Here is the target, a DUF2007 domain-containing protein from Spirochaetota: MKTIYSSAFQDDAVVLLSLLHSAGIEGAIMADKMHSMNPLFSFSSMGFDIIVPDEAEEDALALAKDYRERKIKNHP

And here is the binder we start from, a nanobody of 124 residues: QVQLVESGGGLVQAGGSLRLSCAASRRLDSSYDMAWFRQAPGKEREFVAKIEGEDGSTTYGDSVKGRFTISRDKGKNTVYLQMDSLKPEDTAVYYCAALEPPRFYGPRIIRVYWGQGTQVTVSS

Folding the sequences together gives this model.
Amino acid sequence: MKTIYSSAFQDDAVVLLSLLHSAGIEGAIMADKMHSMNPLFSFSSMGFDIIVPDEAEEDALALAKDYRERKIKNHP
Amino acid sequence: QVQLVESGGGLVQAGGSLRLSCAASRRLDSSYDMAWFRQAPGKEREFVAKIEGEDGSTTYGDSVKGRFTISRDKGKNTVYLQMDSLKPEDTAVYYCAALEPPRFYGPRIIRVYWGQGTQVTVSS
Repeated sequence: MKTIYSSAFQDDAVVLLSLLHSAGIEGAIMADKMHSMNPLFSFSSMGFDIIVPDEAEEDALALAKDYRERKIKNHP
Repeated sequence: QVQLVESGGGLVQAGGSLRLSCAASRRLDSSYDMAWFRQAPGKEREFVAKIEGEDGSTTYGDSVKGRFTISRDKGKNTVYLQMDSLKPEDTAVYYCAALEPPRFYGPRIIRVYWGQGTQVTVSS
């Protein structure tokens, strides 16, 4: 399993995961306290990583890059 | 495994109202968050609303804030989306999603279950 995308926002990760699944890529969201935790204010995960099988990494990275570029264009 | 079935979609005139329902195949405990997304033709799927299972906190996409209300009937495993002041740009297939929280042990994986969608068409 390889991490191909990280977001502070769950809805963002959920949208990209749906695009991966539509392309036939089996992915999952990993919630990780250590990546997003503010020691002063959190005892739950604040970060969301998308993981994919090793053999799907190249295709998943391409989809994630395209998705990220569209998000940047739509939110100047 | 969770199956979700949306209902309540249809054709409505601009300015009208519609209430969507999403029924889960089994009771979901209070740790599941429930959400609505939508997808218009030729566009990517867009976040609409979420209700957190633990405290009932709600979050809305900017384009629907003030017009849409998400609610949950925990006793019936049903989530609703009340859509008021509908506009033609609200035309889309609306998808219900259930976000299963990570287990206490093992990988911290969030599972996302999707419904098949219900069509909402808002005519001018």

Residues are numbered straight along each chain, not by an antibody scheme. Where does the nanobody sit? In the model, it covers a stretch of target helix carrying Gln10, Asp11, Val14, Val15, Leu17 and Ser18, together with strand residues Ile29 and Phe48 and the loop residue Ala31. So the site is largely greasy, with polar groups set among the hydrophobic ones.

The binder's CDR3 supplies Leu99, which packs against Gln10; Arg108 and Ile110, whose backbones hydrogen-bond with those of Ala31 and Ile29; and Val112, which rests on Val14 and Leu17. Ile110 also packs on Ile29, Ala31 and Phe48. From the framework, Phe37, Phe47 and Trp114 press on the helix and Glu44 forms a salt bridge with the target's Arg70. Lys50, in CDR2, hydrogen-bonds to Gln10.

Every structure and every verdict on binding here is computed, not measured, and whether any of these designs really binds is unknown. Each trial makes more than one mutation, so keep asking which of them could matter.

How would you rate p.Pro101His/p.Arg108His, both in CDR3, as a modification to the binder's binding? Beneficial, most likely: predicted binding improves, and both mutations join the baseline. Pro101 has no steady target contact, whereas His101 hydrogen-bonds to Gln10. At 108 the backbone pairing with Ala31 survives, and the His side chain adds a hydrogen bond to Ala31's backbone and packs on Lys33. The backbone of Pro102 gains a hydrogen bond to Lys33, while Val112 loses its packing on Leu17 and Trp114 its packing on Ser18. The new polar contacts probably outweigh those losses, but the pair cannot be separated.

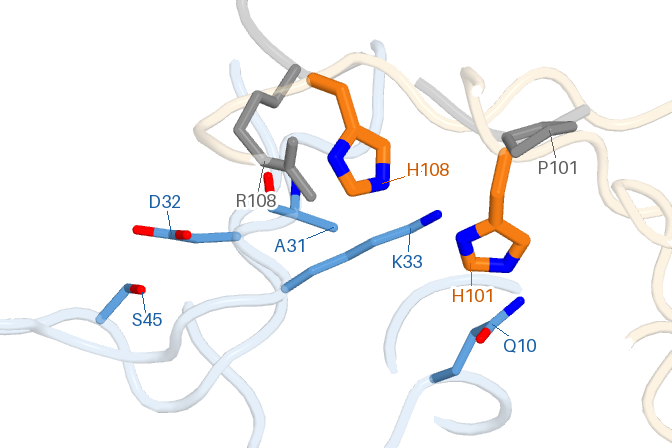
Close-up of p.Arg108His and p.Pro101His, with old side chains gray, new ones orange, and target residues Gln10, Ala31, Asp32, Lys33 and Ser45 blue. In every panel, a dashed line is a polar contact in that particular model; a bond that most other predictions lack is treated as absent in the text.

If p.Asp33Phe/p.Leu99Tyr were made, would binding to the target suffer? Yes, the prediction is that it would suffer badly, so the baseline stands. Asp33, in CDR1, only grazes Gln10; Leu99, in CDR3, lightly meets Gln10 and Val14. With the two aromatic residues in place, the model cannot settle on a reliable arrangement, so there are no new contacts to read. Two larger side chains may crowd the area near Gln10, but the old contacts are too slight to explain so large a loss.

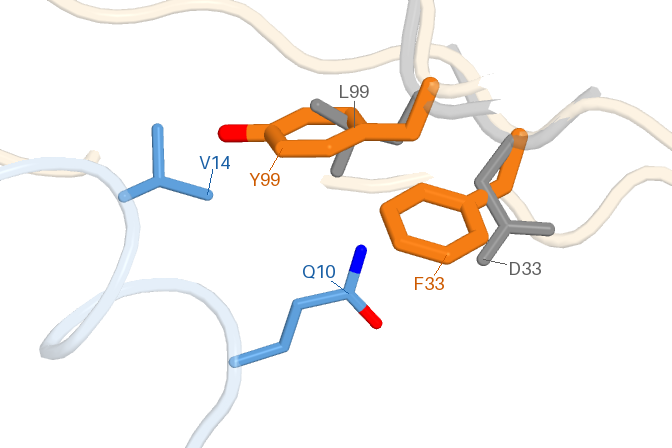
Close-up of p.Leu99Tyr and p.Asp33Phe, laid onto the earlier design's pose, with target residues Gln10 and Val14.

Is binding to the target enhanced by the p.His108Trp/p.Val112Tyr variant? No, it is greatly diminished in the prediction, and the baseline is unchanged. His108 pairs with Ala31 through its backbone, hydrogen-bonds to Ala31's backbone through its side chain, and packs on Ala31 and Lys33. Val112 sits lightly against Val14 and Leu17. Both replacements are much larger, and together they may be more than this surface can accommodate. Since the variant has no dependable pose, that remains a guess.

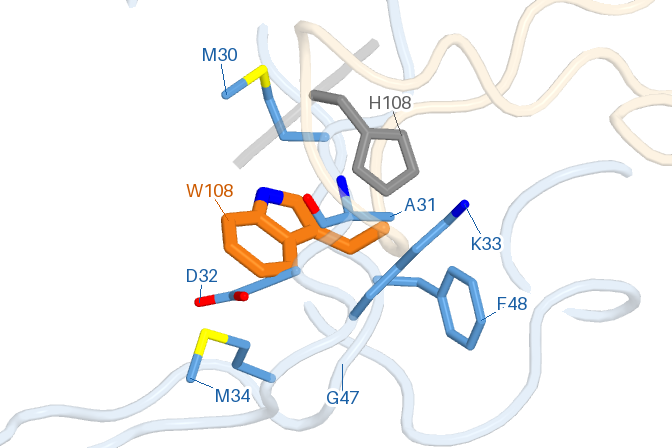
Close-up of p.His108Trp, laid onto the earlier design's pose, with target residues including Ala31, Lys33 and Phe48.

How would you rate p.Gly106Arg/p.Ile109His/p.Ile110Ser/p.Val112Phe, four mutations in CDR3? Harmful, most likely, and by a wide margin; none is kept. Gly106 brushes Ala31, Asp32 and Lys33, Ile109 packs on Met30, and Val112 touches Val14 and Leu17. Ile110 does more: besides its backbone pairing with Ile29, its side chain lies on Ile29, Ala31 and Phe48. Ser is small and polar, so it probably gives up much of that greasy packing. The other three mutations may contribute as well.

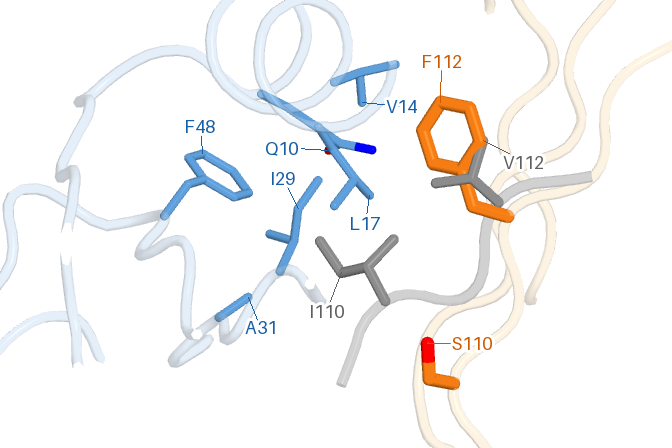
Close-up of p.Val112Phe and p.Ile110Ser, laid onto the earlier design's pose, with target residues including Val14, Ile29, Ala31 and Phe48.

If p.Leu99Thr/p.Tyr105Phe were made, would binding suffer? Yes, severely, according to the prediction, and the baseline stays as it is. Leu99 has its light contact with Gln10 and Val14, and Tyr105, also in CDR3, skims the target's Lys33 and Met34. Thr is smaller and more polar than Leu; Phe is simply Tyr without its hydroxyl. These look like modest changes at modest contacts, yet the modelled complex loses its definition. The contacts do not explain why.

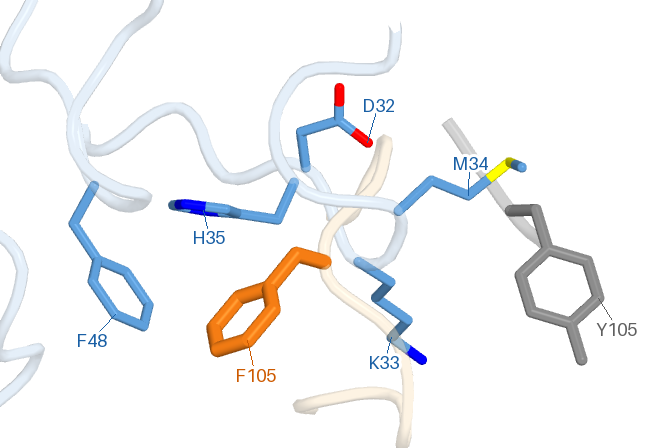
Close-up of p.Tyr105Phe, laid onto the earlier design's pose, with target residues including Lys33, Met34 and Phe48.

Is binding enhanced by p.Ile110Gly/p.Val112Leu? No, predicted binding is much diminished, and neither mutation is carried forward. Consider what Ile110 gives the baseline: backbone hydrogen bonding with Ile29, and a hydrophobic side chain against Ile29, Ala31 and Phe48. Gly has no side chain to offer, so the loss of that packing is a likely reason. Val112Leu is a gentler change, one greasy residue for another, but it travels with the first and cannot be cleared here.

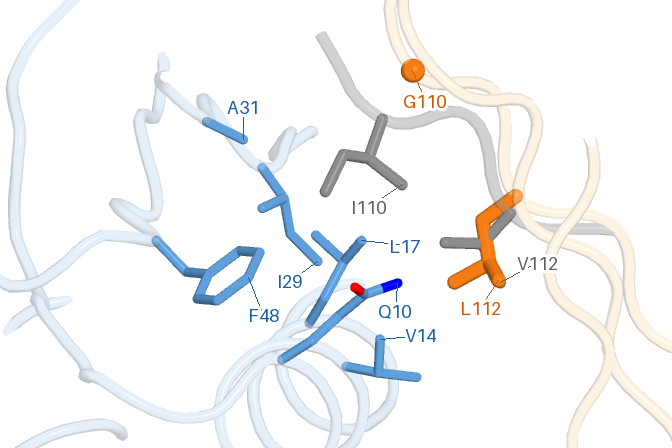
Close-up of p.Ile110Gly and p.Val112Leu, laid onto the earlier design's pose, with target residues including Val14, Leu17, Ile29 and Phe48.

How would you rate p.Pro107Lys/p.Val112Leu? Neutral, most likely: predicted binding is about the same, and the baseline is retained. Pro107, near the tip of CDR3, only grazes Met30, Ala31 and Asp32, whereas Lys107 packs on Met30 and Asp32. Its positive charge may suit the acidic Asp32. Against that, His108 loses its side-chain hydrogen bond to Ala31's backbone. Leu112 keeps the same light touch on Val14 and Leu17 that Val112 has, so Leu is at least tolerated there in this company.

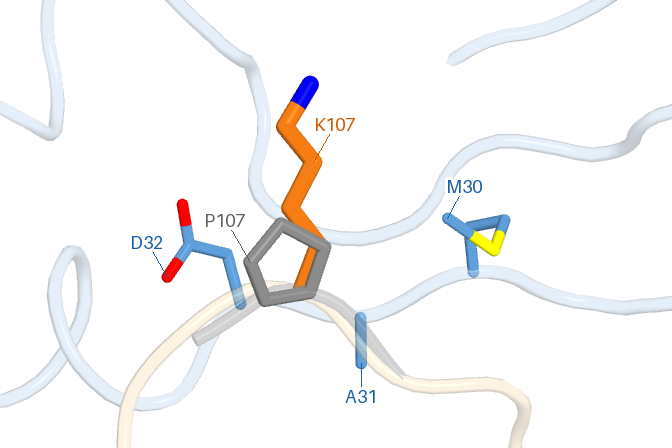
Close-up of p.Pro107Lys, with target residues Met30, Ala31 and Asp32.

If p.Leu99Asp/p.Phe104Tyr/p.Gly106Ala/p.Ile109Leu were made, would binding suffer? Yes, by a large margin in the prediction; the baseline holds. Phe104 merely touches Lys33, Gly106 grazes Ala31, Asp32 and Lys33, and Ile109 packs on Met30. The most drastic exchange in chemical terms is at 99, where a greasy side chain near Gln10 and Val14 becomes a negatively charged one. Asp is a poor partner for a hydrophobic Val, which may be part of the trouble, though four mutations share the blame.

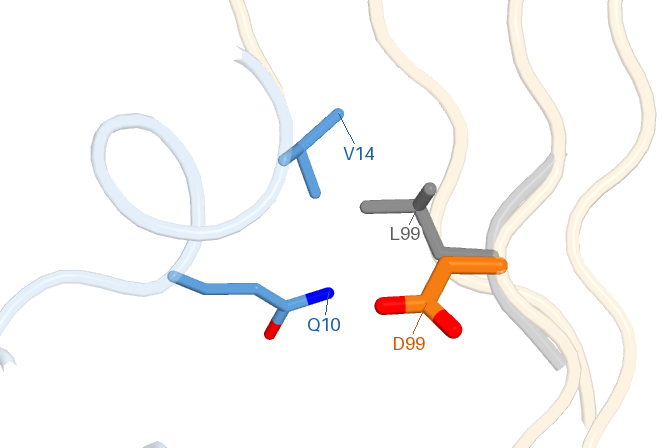
Close-up of p.Leu99Asp, laid onto the earlier design's pose, with target residues Gln10 and Val14.

Is binding enhanced by p.Pro107Leu/p.His108Ile/p.Ile109Thr/p.Ile110Val? No, it is strongly diminished as modelled, and the baseline does not move. Four neighbouring CDR3 residues change at once, covering the light contacts of Pro107, the Ala31 pairing of His108, the Met30 packing of Ile109, and the Ile29 pairing of Ile110. Thr109 is smaller and more polar than Ile, so it probably packs less well on Met30. Whether that is decisive, the missing pose cannot tell us.

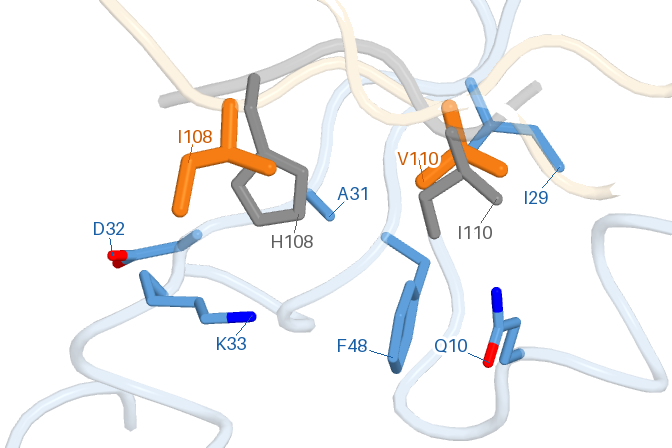
Close-up of p.Ile110Val and p.His108Ile, with target residues including Ile29, Ala31, Lys33 and Phe48.

How would you rate p.Leu99Thr/p.Ile110Met? Harmful, most likely, and heavily so; the baseline remains. Met is hydrophobic, so you might expect it to replace Ile110 against Ile29, Ala31 and Phe48. But it is longer and unbranched, and that different shape may not fill the same space. Thr99, meanwhile, puts a more polar side chain where Leu99 meets Gln10 and Val14. Either mutation, or the two together, could be responsible.

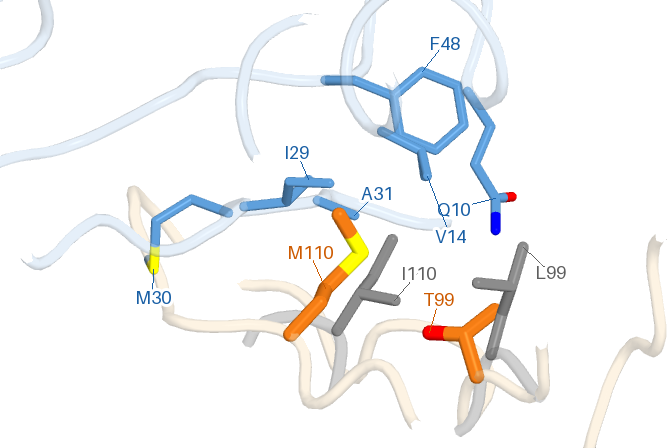
Close-up of p.Ile110Met and p.Leu99Thr, laid onto the earlier design's pose, with target residues including Gln10, Ile29, Ala31 and Phe48.

If p.Phe104Ile/p.His108Asn were made, would binding suffer? No, it is predicted to hold roughly steady, so the baseline is kept. Phe104 exchanges a faint touch on Lys33 for no steady contact. Asn108 retains the backbone pairing with Ala31, the side-chain hydrogen bond to Ala31's backbone and the packing there, but no longer packs on Lys33. Asn is polar like His, which probably helps it stand in. Elsewhere His101 loses its hydrogen bond to Gln10, and the backbone of Pro102 loses its bond to Lys33, apparently at little cost.

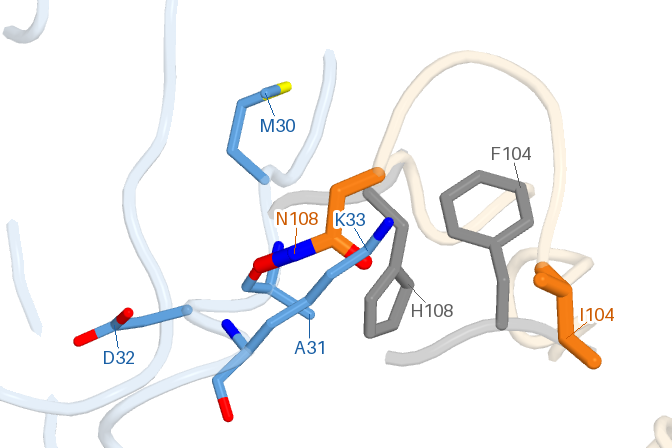
Close-up of p.His108Asn and p.Phe104Ile, with target residues Met30, Ala31, Asp32 and Lys33.

Is binding enhanced by p.Leu99Tyr/p.Tyr105Val/p.Ile109Thr/p.Ile110Lys? No, it is far weaker in the prediction, and the baseline is untouched. The baseline has Leu99 near Gln10 and Val14, Tyr105 near Lys33 and Met34, Ile109 on Met30, and Ile110 on Ile29, Ala31 and Phe48. Lys110 would bring a positive charge to that last, hydrophobic patch, which is a plausible source of trouble. Three other mutations come with it, so the case is suggestive only.

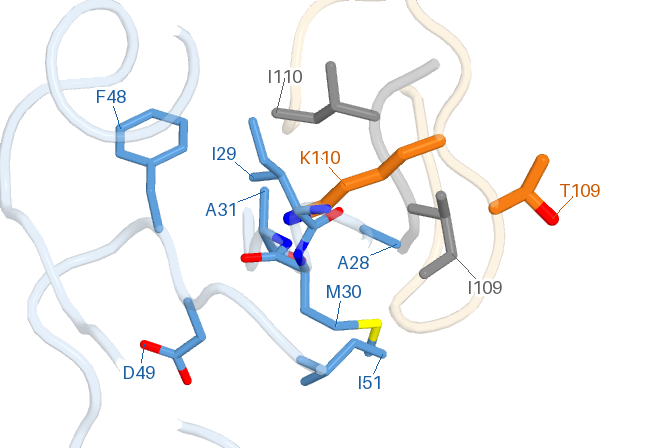
Close-up of p.Ile110Lys and p.Ile109Thr, laid onto the earlier design's pose, with target residues including Ile29, Met30, Ala31 and Phe48.

How would you rate p.Phe104His/p.Val112Ala? Harmful, most likely, with a large predicted loss, and the baseline stays. Phe104 barely reaches Lys33, and Val112 has only a light hold on Val14 and Leu17. Ala is smaller than Val and offers less hydrophobic surface to those two residues. That may contribute, but such faint contacts do not account for a change of this size.

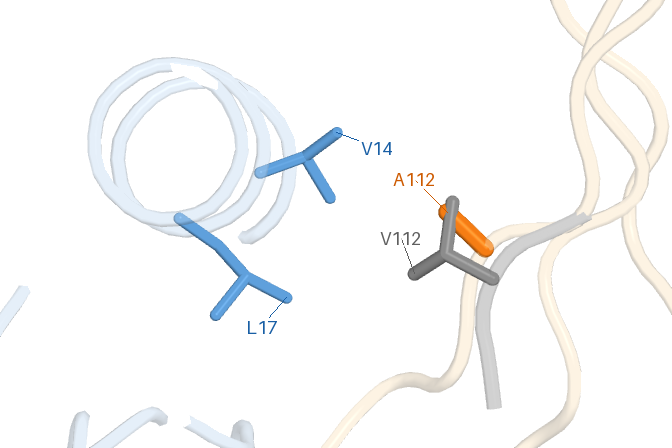
Close-up of p.Val112Ala, laid onto the earlier design's pose, with target residues Val14 and Leu17.

If p.Met34Ile/p.Pro102Thr/p.His108Arg/p.Ile110Leu were made, would binding suffer? Yes, predicted binding is plainly worse, and none of the four is adopted. The binder's own Met34, in CDR1, has no steady target contact, while the backbone of Pro102 hydrogen-bonds to Lys33. Arg108 is familiar: the starting design carries it and still pairs with Ala31, so Arg alone is an unlikely culprit. Leu110 is as greasy as Ile but branched differently. The contacts do not settle which change matters.

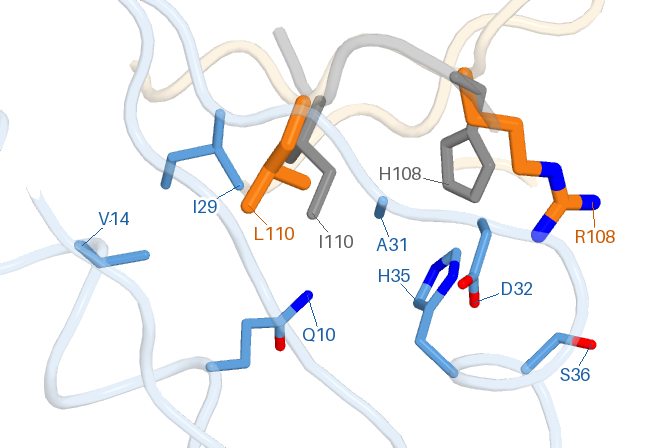
Close-up of p.His108Arg and p.Ile110Leu, with target residues including Ile29, Ala31, Asp32 and His35.

Is binding enhanced by p.Tyr105Thr/p.Gly106Tyr/p.Pro107Glu/p.Ile110Leu? No, it is diminished, plainly so in the prediction, and the baseline is unchanged. Tyr105, Gly106 and Pro107 all make light contacts, around Met30 to Met34 of the target, while Ile110 provides the firmer pairing and packing. Glu107 would bring a negative charge close to the target's Asp32, and like charges repel. That is a reasonable suspicion, but Leu110 is present again, and so are two other mutations.

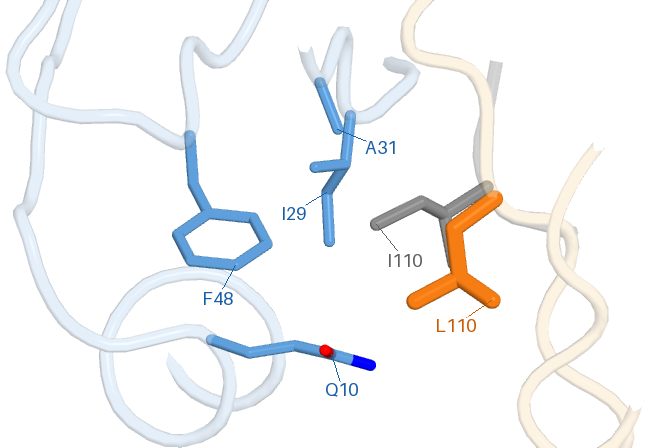
Close-up of p.Ile110Leu, laid onto the earlier design's pose, with target residues Gln10, Ile29, Ala31 and Phe48.

How would you rate p.Gly106Ser/p.Ile110Phe? Harmful, most likely, and by a wide margin; the baseline survives. Gly106 only brushes Ala31, Asp32 and Lys33. Ile110 is held by its backbone pairing with Ile29 and by packing on Ile29, Ala31 and Phe48. Phe keeps the hydrophobic character but is bulkier, and may be too large for the space Ile occupies. Ser106 cannot be ruled out as a contributor.

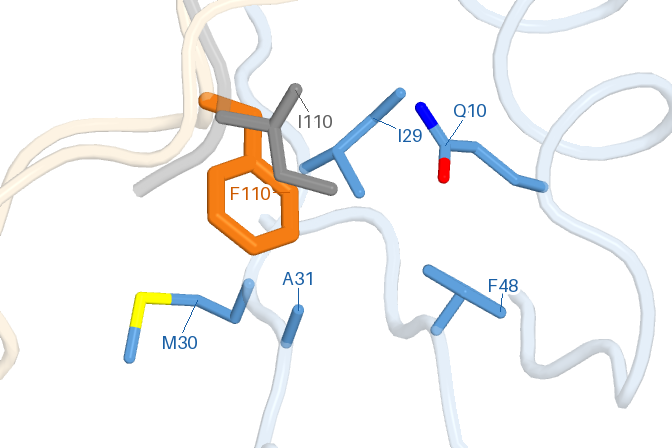
Close-up of p.Ile110Phe, laid onto the earlier design's pose, with target residues including Ile29, Met30, Ala31 and Phe48.

If p.Asp33Glu/p.Ile110Val were made, would binding suffer? No, binding is actually predicted to improve, and both mutations enter the baseline. Asp33 only grazes Gln10, but Glu33 hydrogen-bonds to it; Glu has the same charge on a longer side chain, which probably helps it reach. Val110 keeps the backbone pairing with Ile29 and the packing there, while giving up Ala31 and Phe48. The gain at 33 may outweigh that loss, though the two mutations are not tested apart.

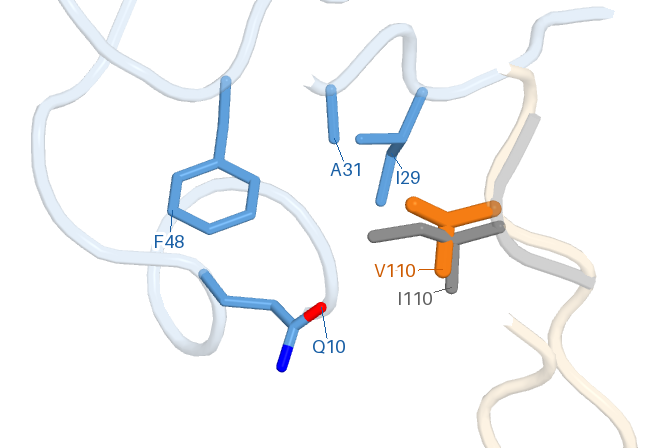
Close-up of p.Ile110Val, with target residues Gln10, Ile29, Ala31 and Phe48.

Is binding enhanced by p.His108Leu/p.Val112Trp? No, it is greatly diminished by prediction, and the new baseline stands. His108 still has its backbone pairing with Ala31, its side-chain hydrogen bond to Ala31's backbone, and its packing on Ala31 and Lys33; Val112 packs on Val14. Leu cannot make a side-chain hydrogen bond, which may cost something at 108. Trp is far larger than Val, and may not fit at 112. No reliable pose exists to weigh one against the other.

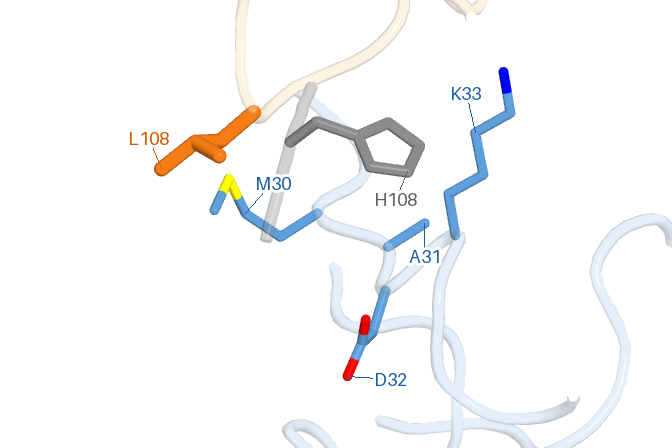
Close-up of p.His108Leu, laid onto the earlier design's pose, with target residues Met30, Ala31, Asp32 and Lys33.

How would you rate p.Pro102Phe/p.Pro107His/p.His108Tyr/p.Val110Ile? Beneficial, most likely, and strongly so: all four mutations join the baseline. His107 packs on Met30 and Asp32 and hydrogen-bonds to Asp32, where Pro107 only grazes Met30 and Ala31. Tyr108 keeps the backbone pairing with Ala31, packs on Ala31 and His35, and gains a backbone hydrogen bond to Asp32, though it loses the His side chain's bond to Ala31's backbone and the packing on Lys33. Ile110 recovers packing on Phe48. Phe102 has no steady target contact, so its part is unclear. Elsewhere Arg45 packs on Val15, Lys50 hydrogen-bonds to Gln10 and Val112 regains Leu17, while His101 loses Gln10. The added polar and hydrophobic contacts together probably explain the gain, but no single mutation earns the credit.

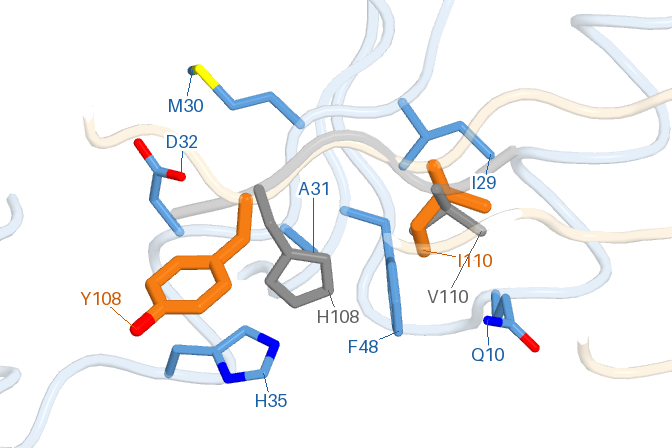
Close-up of p.His108Tyr and p.Val110Ile, with target residues including Ile29, Ala31, Asp32, His35 and Phe48.

That variant is the overall best, predicted to bind far better than the starting design and modelled with a confident interface: QVQLVESGGGLVQAGGSLRLSCAASRRLDSSYEMAWFRQAPGKEREFVAKIEGEDGSTTYGDSVKGRFTISRDKGKNTVYLQMDSLKPEDTAVYYCAALEHFRFYGHYIIRVYWGQGTQVTVSS

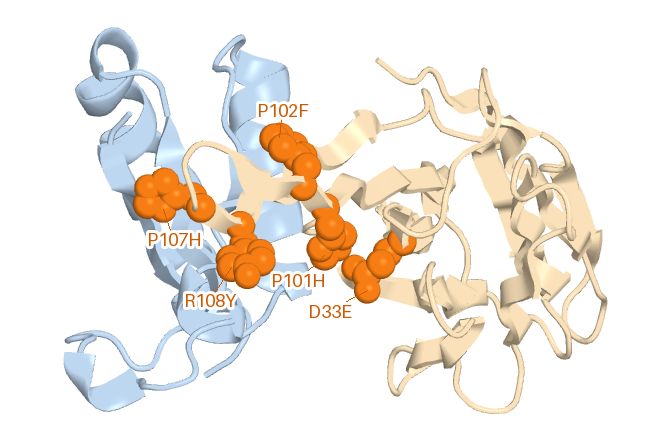
The whole final complex, target pale blue and binder pale orange, with the side chains that differ from the start shown as orange spheres.

Compared with the start, it carries p.Asp33Glu/p.Pro101His/p.Pro102Phe/p.Pro107His/p.Arg108Tyr, and position 110 is Ile once more.

So what does this target want from a binder? The predictions favor a CDR3 that pairs its backbone with Ile29 and Ala31 while its side chains cover the greasy surface around them. At 110, keep Ile: Val also works in one setting, while Ser, Gly, Lys, Met, Leu and Phe all appear only in losing combinations. At 108, Tyr belongs to the best design, and His and Asn are workable; Ile, Leu and Trp occur only in variants that fare far worse, always with partners.

At 107, near Asp32, favor a side chain that can hydrogen-bond or carry positive charge. His is in the best design and Lys is tolerated, while Glu and Leu appear only in losing sets. At 33, Glu is favored for its hydrogen bond to Gln10, and Phe is a doubtful choice. Keep the hydrophobic residues Leu99, Ile109 and Val112, since most replacements there accompany losses, although Leu is tolerated once at 112. Leave Tyr105 and Gly106 alone too, with less certainty about why. His101 stays in the best design, but its bond to Gln10 does not, so that contact seems dispensable.

Around the loop, preserve Phe37, Phe47 and Trp114 against the helix, Glu44 for Arg70, and Lys50 for Gln10; these are never varied, so their value is inferred from contacts alone. Above all, avoid placing charge or excess bulk on the greasy patch, and remember that these lessons come from mutations made in company.